Engineer: An exposed isoleucine on a helix of the target, hydrogenase maturation protease, has side chains from two helices of our starting minibinder gathered around it.

The target sequence is: MSDVVIGLGNPLLGDDGVGIEVASIIEKEMPHINVKKACVGGMTLAEMVAGYKRAIIIDGIEGEGEGEVVEIDIKNLKARSMVGHDVDFATAVKILSRITKMPDIKILGIKIGKSCWKEGLSPKIKATIPKVVEKVKEILEDGHGFTG

The starting binder is: MTRREKIRQIVEDAMPSFDEMYDINYDEEVERNGKELSPEAQEELAILTAKAMEEAKEYYVEEVSKILDRR

Folding the sequences together gives this model.
């Protein structure tokens, strides 16, 4: 079973594209790693990670502390965007774990500012990308599992 | 039990309860509006929550069915 790196976001919405950019860099620098880029959540995202041994999900999150990298609890990923239809990513993972193999999942959040309308990444977020890329590589290379 | 009935049970077991989902939705409405909901708004929220949960359940039953059909 292989690892997968998922970059989430919309590259047309400024810093919301940061997860996509990190994933693109990992794809270039570590061509043996499965990399996917998308703007999805819920069951679609759960299906994307199904069958892998480990999954690292990278997403921009709005909040104070722009550029800070934090690990997000699985139940908090995109839960707000799913309110009207009510089954979040964590629930989708629970459903699929009953019918197929699901990976160990780590979610990295990159704090971004609220002004997301612009082409490309802001200079501040662009400057944090090398640090995020190194963190992802450390997890992948150190992780002969997601053991600490 | 049929395959679809088994899938429905899996989805139902994984989904939050009505009370959990209502509390989440209630807290979000209070945060959005800056004030507690009236009794009338609470009842509307409960109806909408129940409807949304049923729609989500049916959606996930269909999605799991498609996944199993593809193998």
């Amino acid at each position: 079973m292989s690892d997968v790196v998922i970059g989430l976001g919309n590259p047309l919405l400024g810093d919301d594209g940061v997860g996509i950019e990190v994933a693109s860099i990992i794809e270039k620098e570590m061509p043996h790693i499965n990399v996917k880029k998308a703007c999805v959540g819920g069951m679609t995202l759960a299906e994307m990670v199904a069958g892998y041994k480990r999954a690292i999900i990278i997403d921009g999150i709005e909040g104070e502390g722009e550029g800070e990298v934090v690990e997000i609890d699985i139940k908090n990923l995109k839960a707000r965007s799913m309110v009207g239809h009510d089954v979040d990513f964590a629930t989708a993972v629970k459903i699929l774990s009953r019918i197929t193999k699901m990976p160990d999942i780590k979610i990295l959040g990159i704090k971004i500012g609220k002004s997301c309308w612009k082409e490309g990444l802001s200079p501040k977020i662009k400057a944090t990308i090398p640090k995020v890329v190194e963190k992802v590589k450390e997890i992948l290379e150190d992780g002969h599992g997601f053991t600490g | 039990m049929t395959r679809r009935e088994k899938i429905r049970q899996i989805v139902e077991d994984a989904m939050p309860s009505f009370d959990e989902m209502y509390d989440i939705n209630y807290d979000e409405e209070v945060e959005r509006n800056g004030k507690e909901l009236s009794p009338e708004a609470q009842e509307e929220l409960a109806i909408l929550t129940a409807k949304a949960m049923e729609e989500a359940k049916e959606y996930y039953v269909e999605e799991v069915s498609k996944i199993l059909d593809r193998r």

Analyst: All structures and binding changes here are computed, not measured. That isoleucine is the target's I95, contacted by binder I10, V11 and A14 from helix 1 and Y60 from helix 3. Further along helix 3, binder E63 meets target M43, I67 and L68 reach target L96 and I99 respectively, and R70 pairs with target E47.

Engineer: Take binder E55->A, in helix 3. The glutamate has no consistent contact with the target.

Analyst: The mutant is predicted to bind worse, and its placement on the target becomes uncertain. The contacts don't explain this, and the starting design remains the current lead.

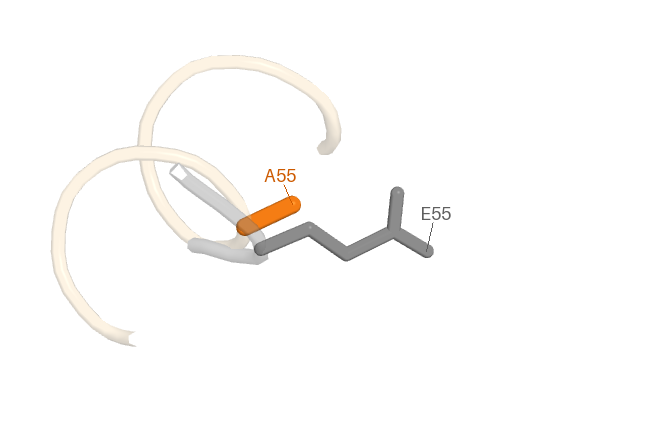
E55->A, with no target residue near enough to draw; close-ups show old side chains in gray, new ones in orange and target residues in blue. Here and below, any dashes link polar atoms that lie close in one sampled model; only those that persist from model to model count as bonds in the text.

Engineer: What about R70->W, replacing the arginine that forms a salt bridge with target E47?

Analyst: Predicted affinity falls, and no reliable pose emerges. Tryptophan has no positive charge to offer the glutamate, so the missing salt bridge is a likely cause.

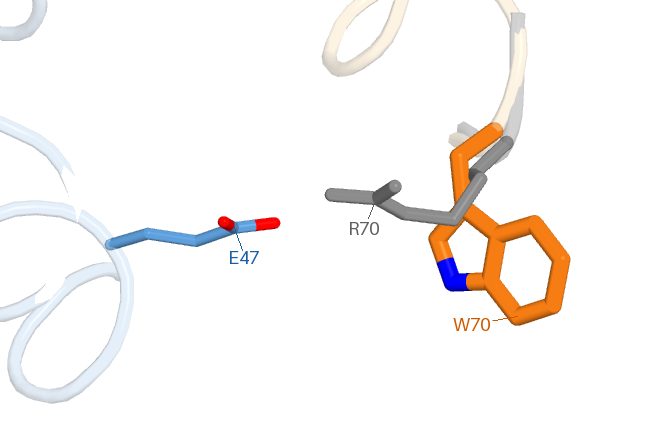
R70->W beside target E47.

Engineer: Suppose we combine A14->Q, A56->Y and I67->S. A14 rests against target K94 and I95, A56 has no stable contact, and I67 lies against target E47 and L96.

Analyst: The predicted effect is strongly negative, with no dependable binding arrangement. Glutamine may crowd the space at 14, and serine gives up hydrophobic surface at 67, but their contributions can't be separated from the tyrosine's.

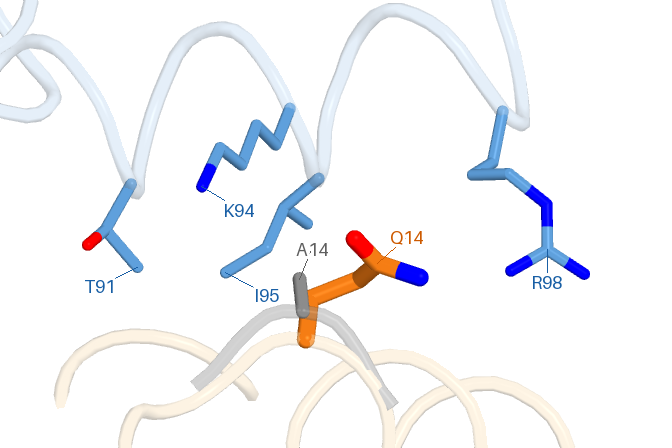
A14->Q with target T91, K94, I95 and R98.

Engineer: And Q9->E? That helix 1 glutamine makes no lasting contact with the target.

Analyst: Predicted binding is essentially unchanged. The glutamate also stays clear of the target, which probably explains why its charge is tolerated. Binder I24 picks up target S81 without evident benefit, and the starting design is still the current lead.

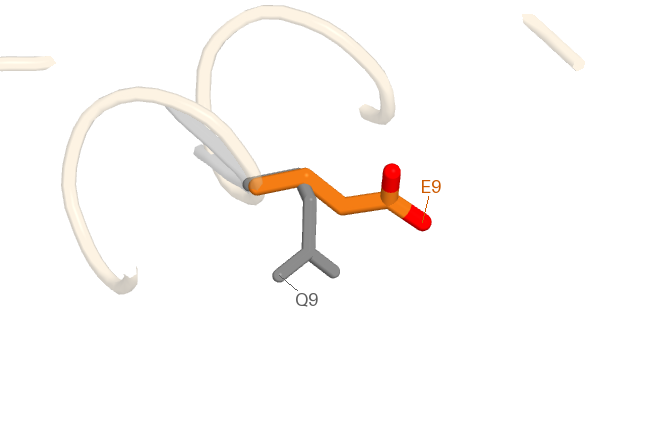
Q9->E, with no target residue close enough to be shown.

Engineer: How about A14->V, A56->Y and R70->Y? That changes the alanine against target K94 and I95, the alanine without a steady partner, and the arginine paired with E47.

Analyst: Together they are predicted to weaken binding, and the pose is uncertain. As with tryptophan, an aromatic ring at 70 cannot replace the salt bridge, though either enlarged alanine could also contribute.

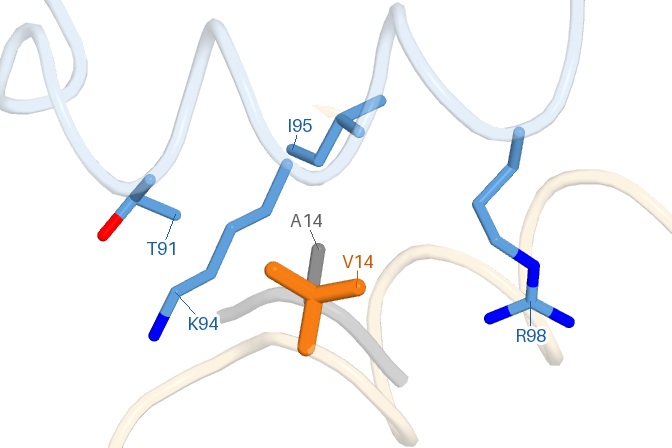
A14->V among target T91, K94, I95 and R98.

Engineer: Consider I10->E, M21->N and Y60->F. I10 touches target I95 and R98, while M21, in helix 2, has no regular partner. Y60 contacts target M43, V87 and I95 and hydrogen-bonds to the backbone of V87.

Analyst: This mutant is predicted to bind much worse and has no trustworthy pose. Glutamate puts a charge beside hydrophobic I95, and phenylalanine keeps a bulky ring without the hydroxyl. Either might hurt, but no mutation is isolated.

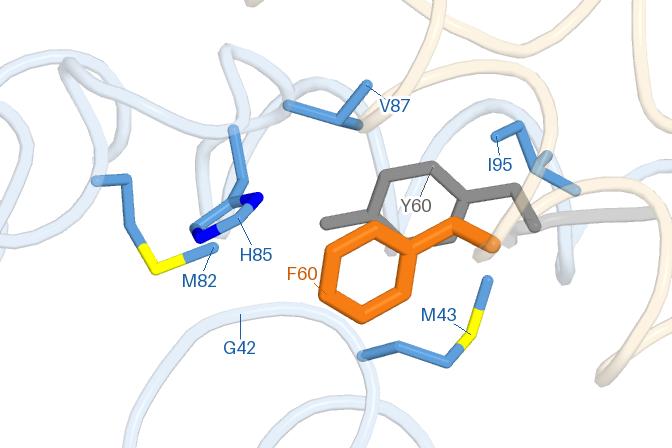
Y60->F, laid onto the earlier design's pose, with target G42, M43, M82, H85, V87 and I95.

Engineer: What does D13->H do? The aspartate, in helix 1, only grazes target R98.

Analyst: It is predicted to weaken binding, leaving the binder's position in doubt. Histidine may give up a weak attraction to the arginine without supplying useful packing in return, but that is a guess.

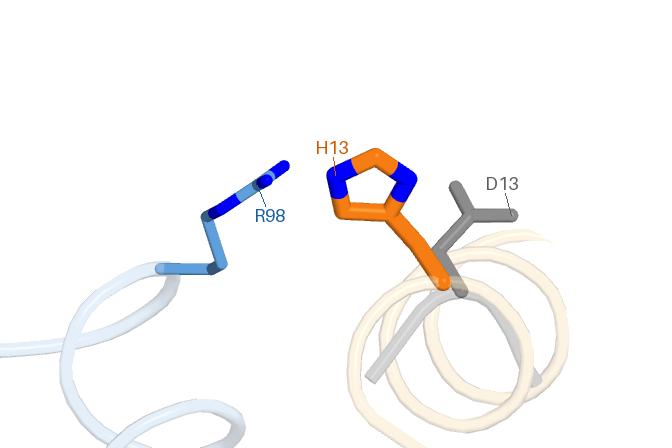
D13->H near target R98.

Engineer: Now I10->V, A14->T and P16->V. I10 meets target I95 and R98, A14 meets K94 and I95, and P16, in the following loop, just brushes T91.

Analyst: Predicted affinity falls, and the complex can't be placed reliably. Valine shortens the reach at 10, threonine adds a branch at 14, and losing proline may loosen the loop. Any of these could be responsible.

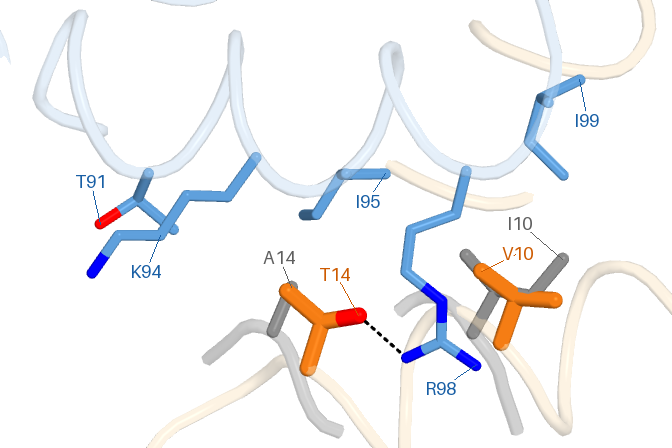
A14->T and I10->V with target T91, K94, I95, R98 and I99.

Engineer: What happens with I10->M, A14->K and R70->S? The first two positions share target I95, and the arginine supplies the bridge to E47.

Analyst: The mutant is predicted to bind far worse, with no convincing pose. Lysine brings positive charge near target K94 and R98 while serine removes the salt bridge. Both are plausible costs, and methionine's share is unknown.

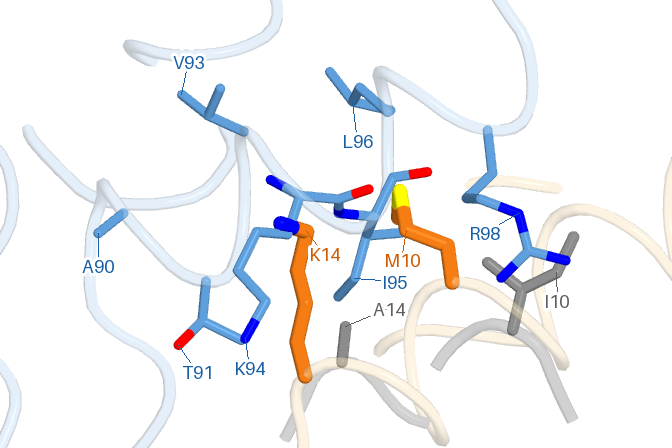
A14->K and I10->M, laid onto the earlier design's pose, with target residues including K94, I95 and R98.

Engineer: Take M15->F, A56->V and I67->V. M15 is a loop residue skimming target T91, A56 has no steady contact, and I67 sits against E47 and L96.

Analyst: The predicted effect is negative, and the docking is uncertain. A shorter side chain at 67 may cover L96 less well, although the other mutations could matter as much. The current lead is still the starting design.

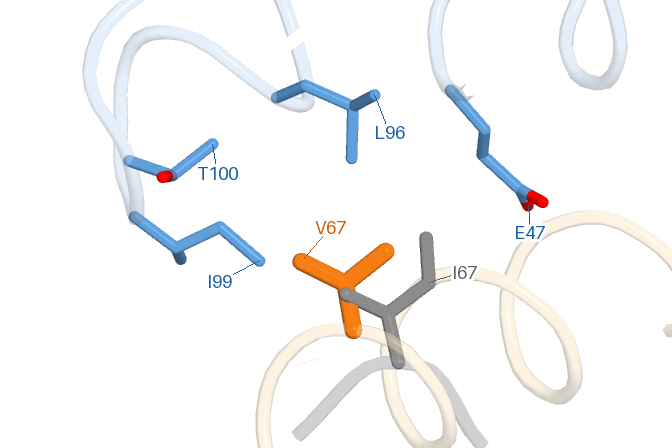
I67->V with target E47, L96, I99 and T100.

Engineer: And Q9->E, D13->W and Y60->A? Q9 has no stable partner, D13 grazes target R98, and Y60 contacts M43, V87 and I95, with its hydrogen bond to the V87 backbone.

Analyst: This mutant is predicted to bind much better, and it becomes the current lead with all three mutations. W13 lies against target K94 and R98, whose long side chains suit a broad aromatic ring, perhaps better than they suit the smaller histidine. A60 only brushes the tyrosine's former partners, but binder E55 now reaches target H85, and A56 reaches D86 and V87. Removing the tyrosine may let helix 3 settle closer. E9 still has no partner and was neutral alone, so the gain probably comes from 13, 60 or both.

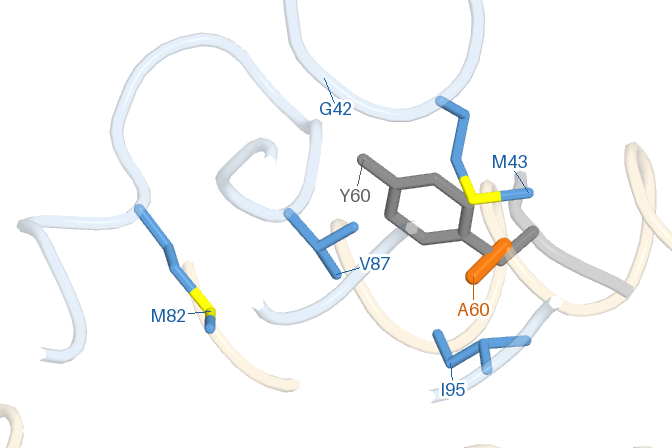
Y60->A with target G42, M43, M82, V87 and I95.

Engineer: On that background, what about L68->D? The leucine rests on target I99.

Analyst: Predicted affinity falls. Aspartate fails to hold I99, and binder Y59, I67 and R70 lose their respective contacts with target M43, L96 and E47. Putting a charge against a hydrophobic partner seems to unseat this stretch of helix 3, so the leucine stays.

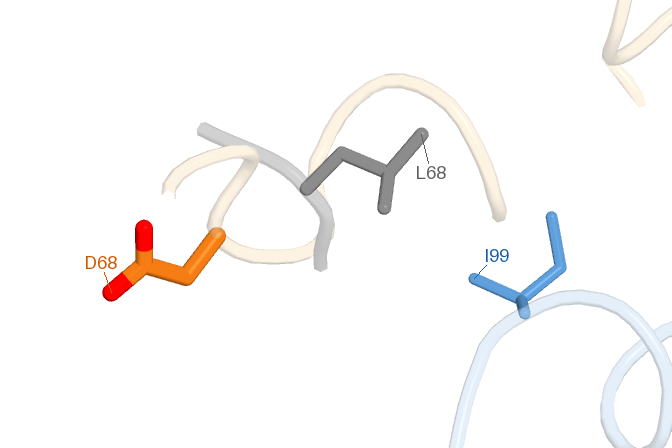
L68->D beside target I99.

Engineer: Does M21->T matter? The methionine has no persistent target contact.

Analyst: The predicted effect is about neutral, and the current lead stands. Threonine finds no steady partner either. Binder A56 loses target D86 and V87, which suggests those contacts contribute little.

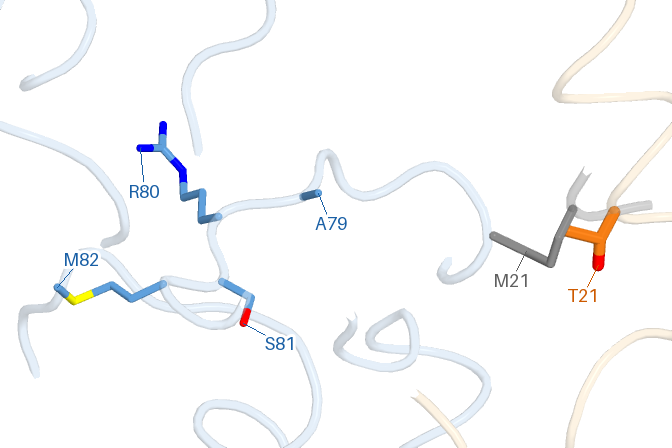
M21->T with target A79, R80, S81 and M82.

Engineer: What about R71->H? This terminal arginine hydrogen-bonds to target T100.

Analyst: Predicted affinity hardly moves, so the mutation isn't carried forward. Histidine keeps no regular contact with the target. A hydrogen bond at a flexible chain end probably competes with water and is worth little.

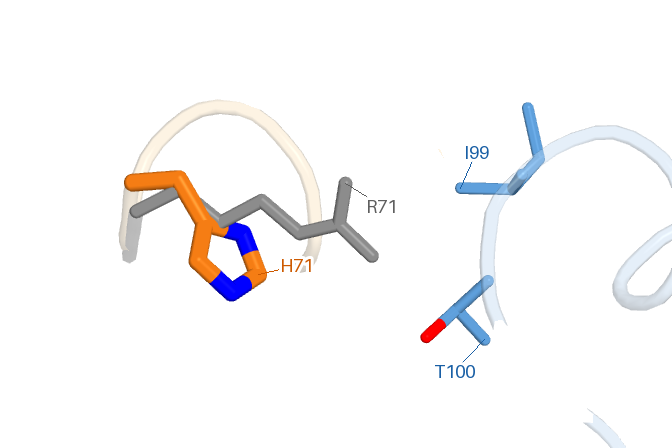
R71->H near target I99 and T100.

Engineer: Suppose we make I10->W, A14->D and I67->M. I10 contacts target I95 and R98, A14 contacts K94 and I95, and I67 contacts E47 and L96.

Analyst: They are predicted to weaken binding sharply, despite several new contacts. W10 keeps R98 but trades I95 for I99, D14 adds a salt bridge to R98, and M67 adds I99. Binder Y59, A60 and E63 also gain contacts, with target T44, M43 and E47 respectively. However, W13 loses both K94 and R98, and E55 loses H85. Displacing W13 and placing a charge against I95 may outweigh the additions, though no single mutation can be blamed.

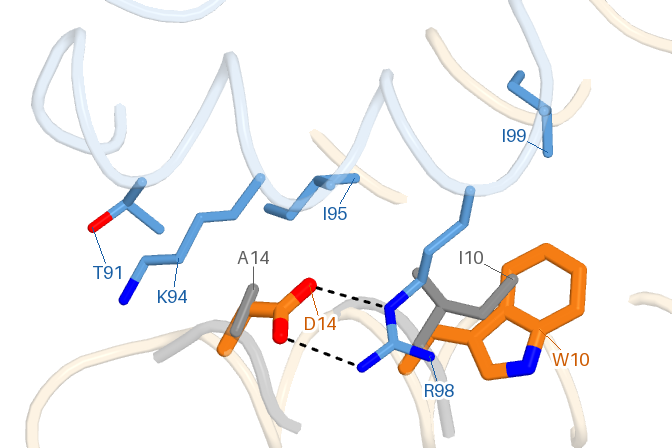
A14->D and I10->W with target T91, K94, I95, R98 and I99.

Engineer: How does V64->T fare? In the current lead, this helix 3 valine lies against target I99.

Analyst: Predicted affinity rises, and this mutant becomes the current lead. T64 contacts I95 instead, while binder E55 and A56 let go of target H85, D86 and V87. Threonine is close to valine in shape and retains a methyl group, so a subtle reseating may be responsible. The contacts show no clear role for its hydroxyl.

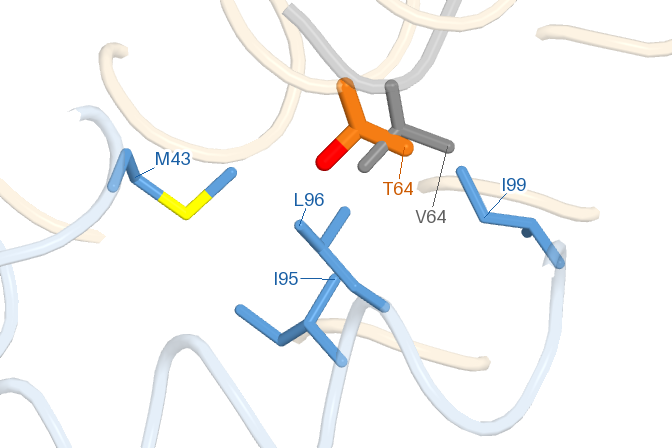
V64->T with target M43, I95, L96 and I99.

Engineer: And A60->L? The alanine makes only glancing contact with target M43, V87 and I95.

Analyst: The mutant is predicted to bind much worse, even though leucine makes fuller contact with those same residues. Its bulk may prop helix 3 away from its preferred position. That fits the earlier gain when tyrosine gave way to alanine, although that mutation had company. Alanine stays.

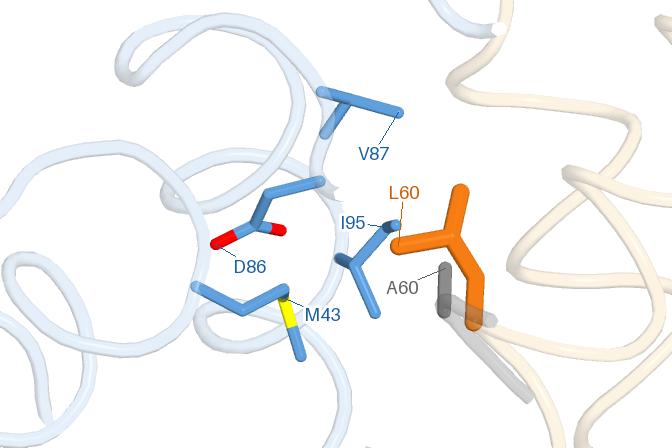
A60->L with target M43, D86, V87 and I95.

Engineer: Which design comes out best overall?

Analyst: The one carrying Q9->E, D13->W, Y60->A and V64->T. It is predicted to bind far better than the starting design, with a confidently modelled interface.

Its sequence is: MTRREKIREIVEWAMPSFDEMYDINYDEEVERNGKELSPEAQEELAILTAKAMEEAKEYAVEETSKILDRR

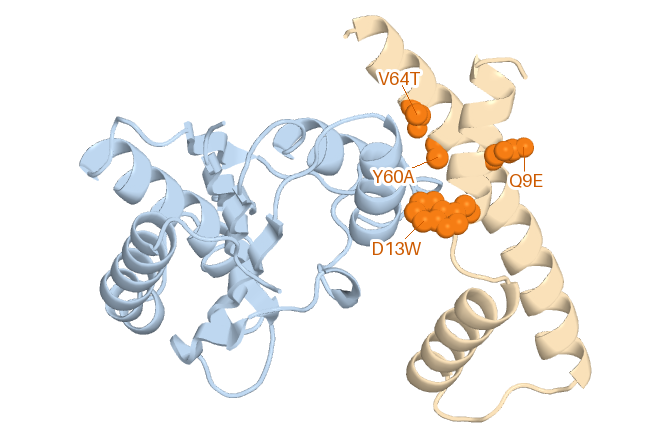
The whole final complex, with the target in pale blue, the binder in pale orange and side chains that differ from the start as orange spheres.

Engineer: So what does this target want from a binder?

Analyst: The predictions favor compact, uncharged side chains around target I95, supplied by binder I10, V11, A14 and T64. They favor tryptophan at 13 against target K94 and R98 together with alanine at 60, a pair whose benefits are not separated. Along helix 3, they favor hydrophobic I67 and L68 against target L96 and I99, and a positive charge at 70 for E47. Binder Y59 against target V83, H85 and D86, and E63 against M43, round out the interface, while 9, 21 and 71 tolerate the isolated substitutions tried.

The predictions argue against leucine's bulk at 60, aspartate at 68, histidine at 13 and losing the salt bridge at 70. Every mutant that enlarges A14 also has lower predicted affinity, though always alongside other mutations. Here, a close fit appears to matter more than added contacts.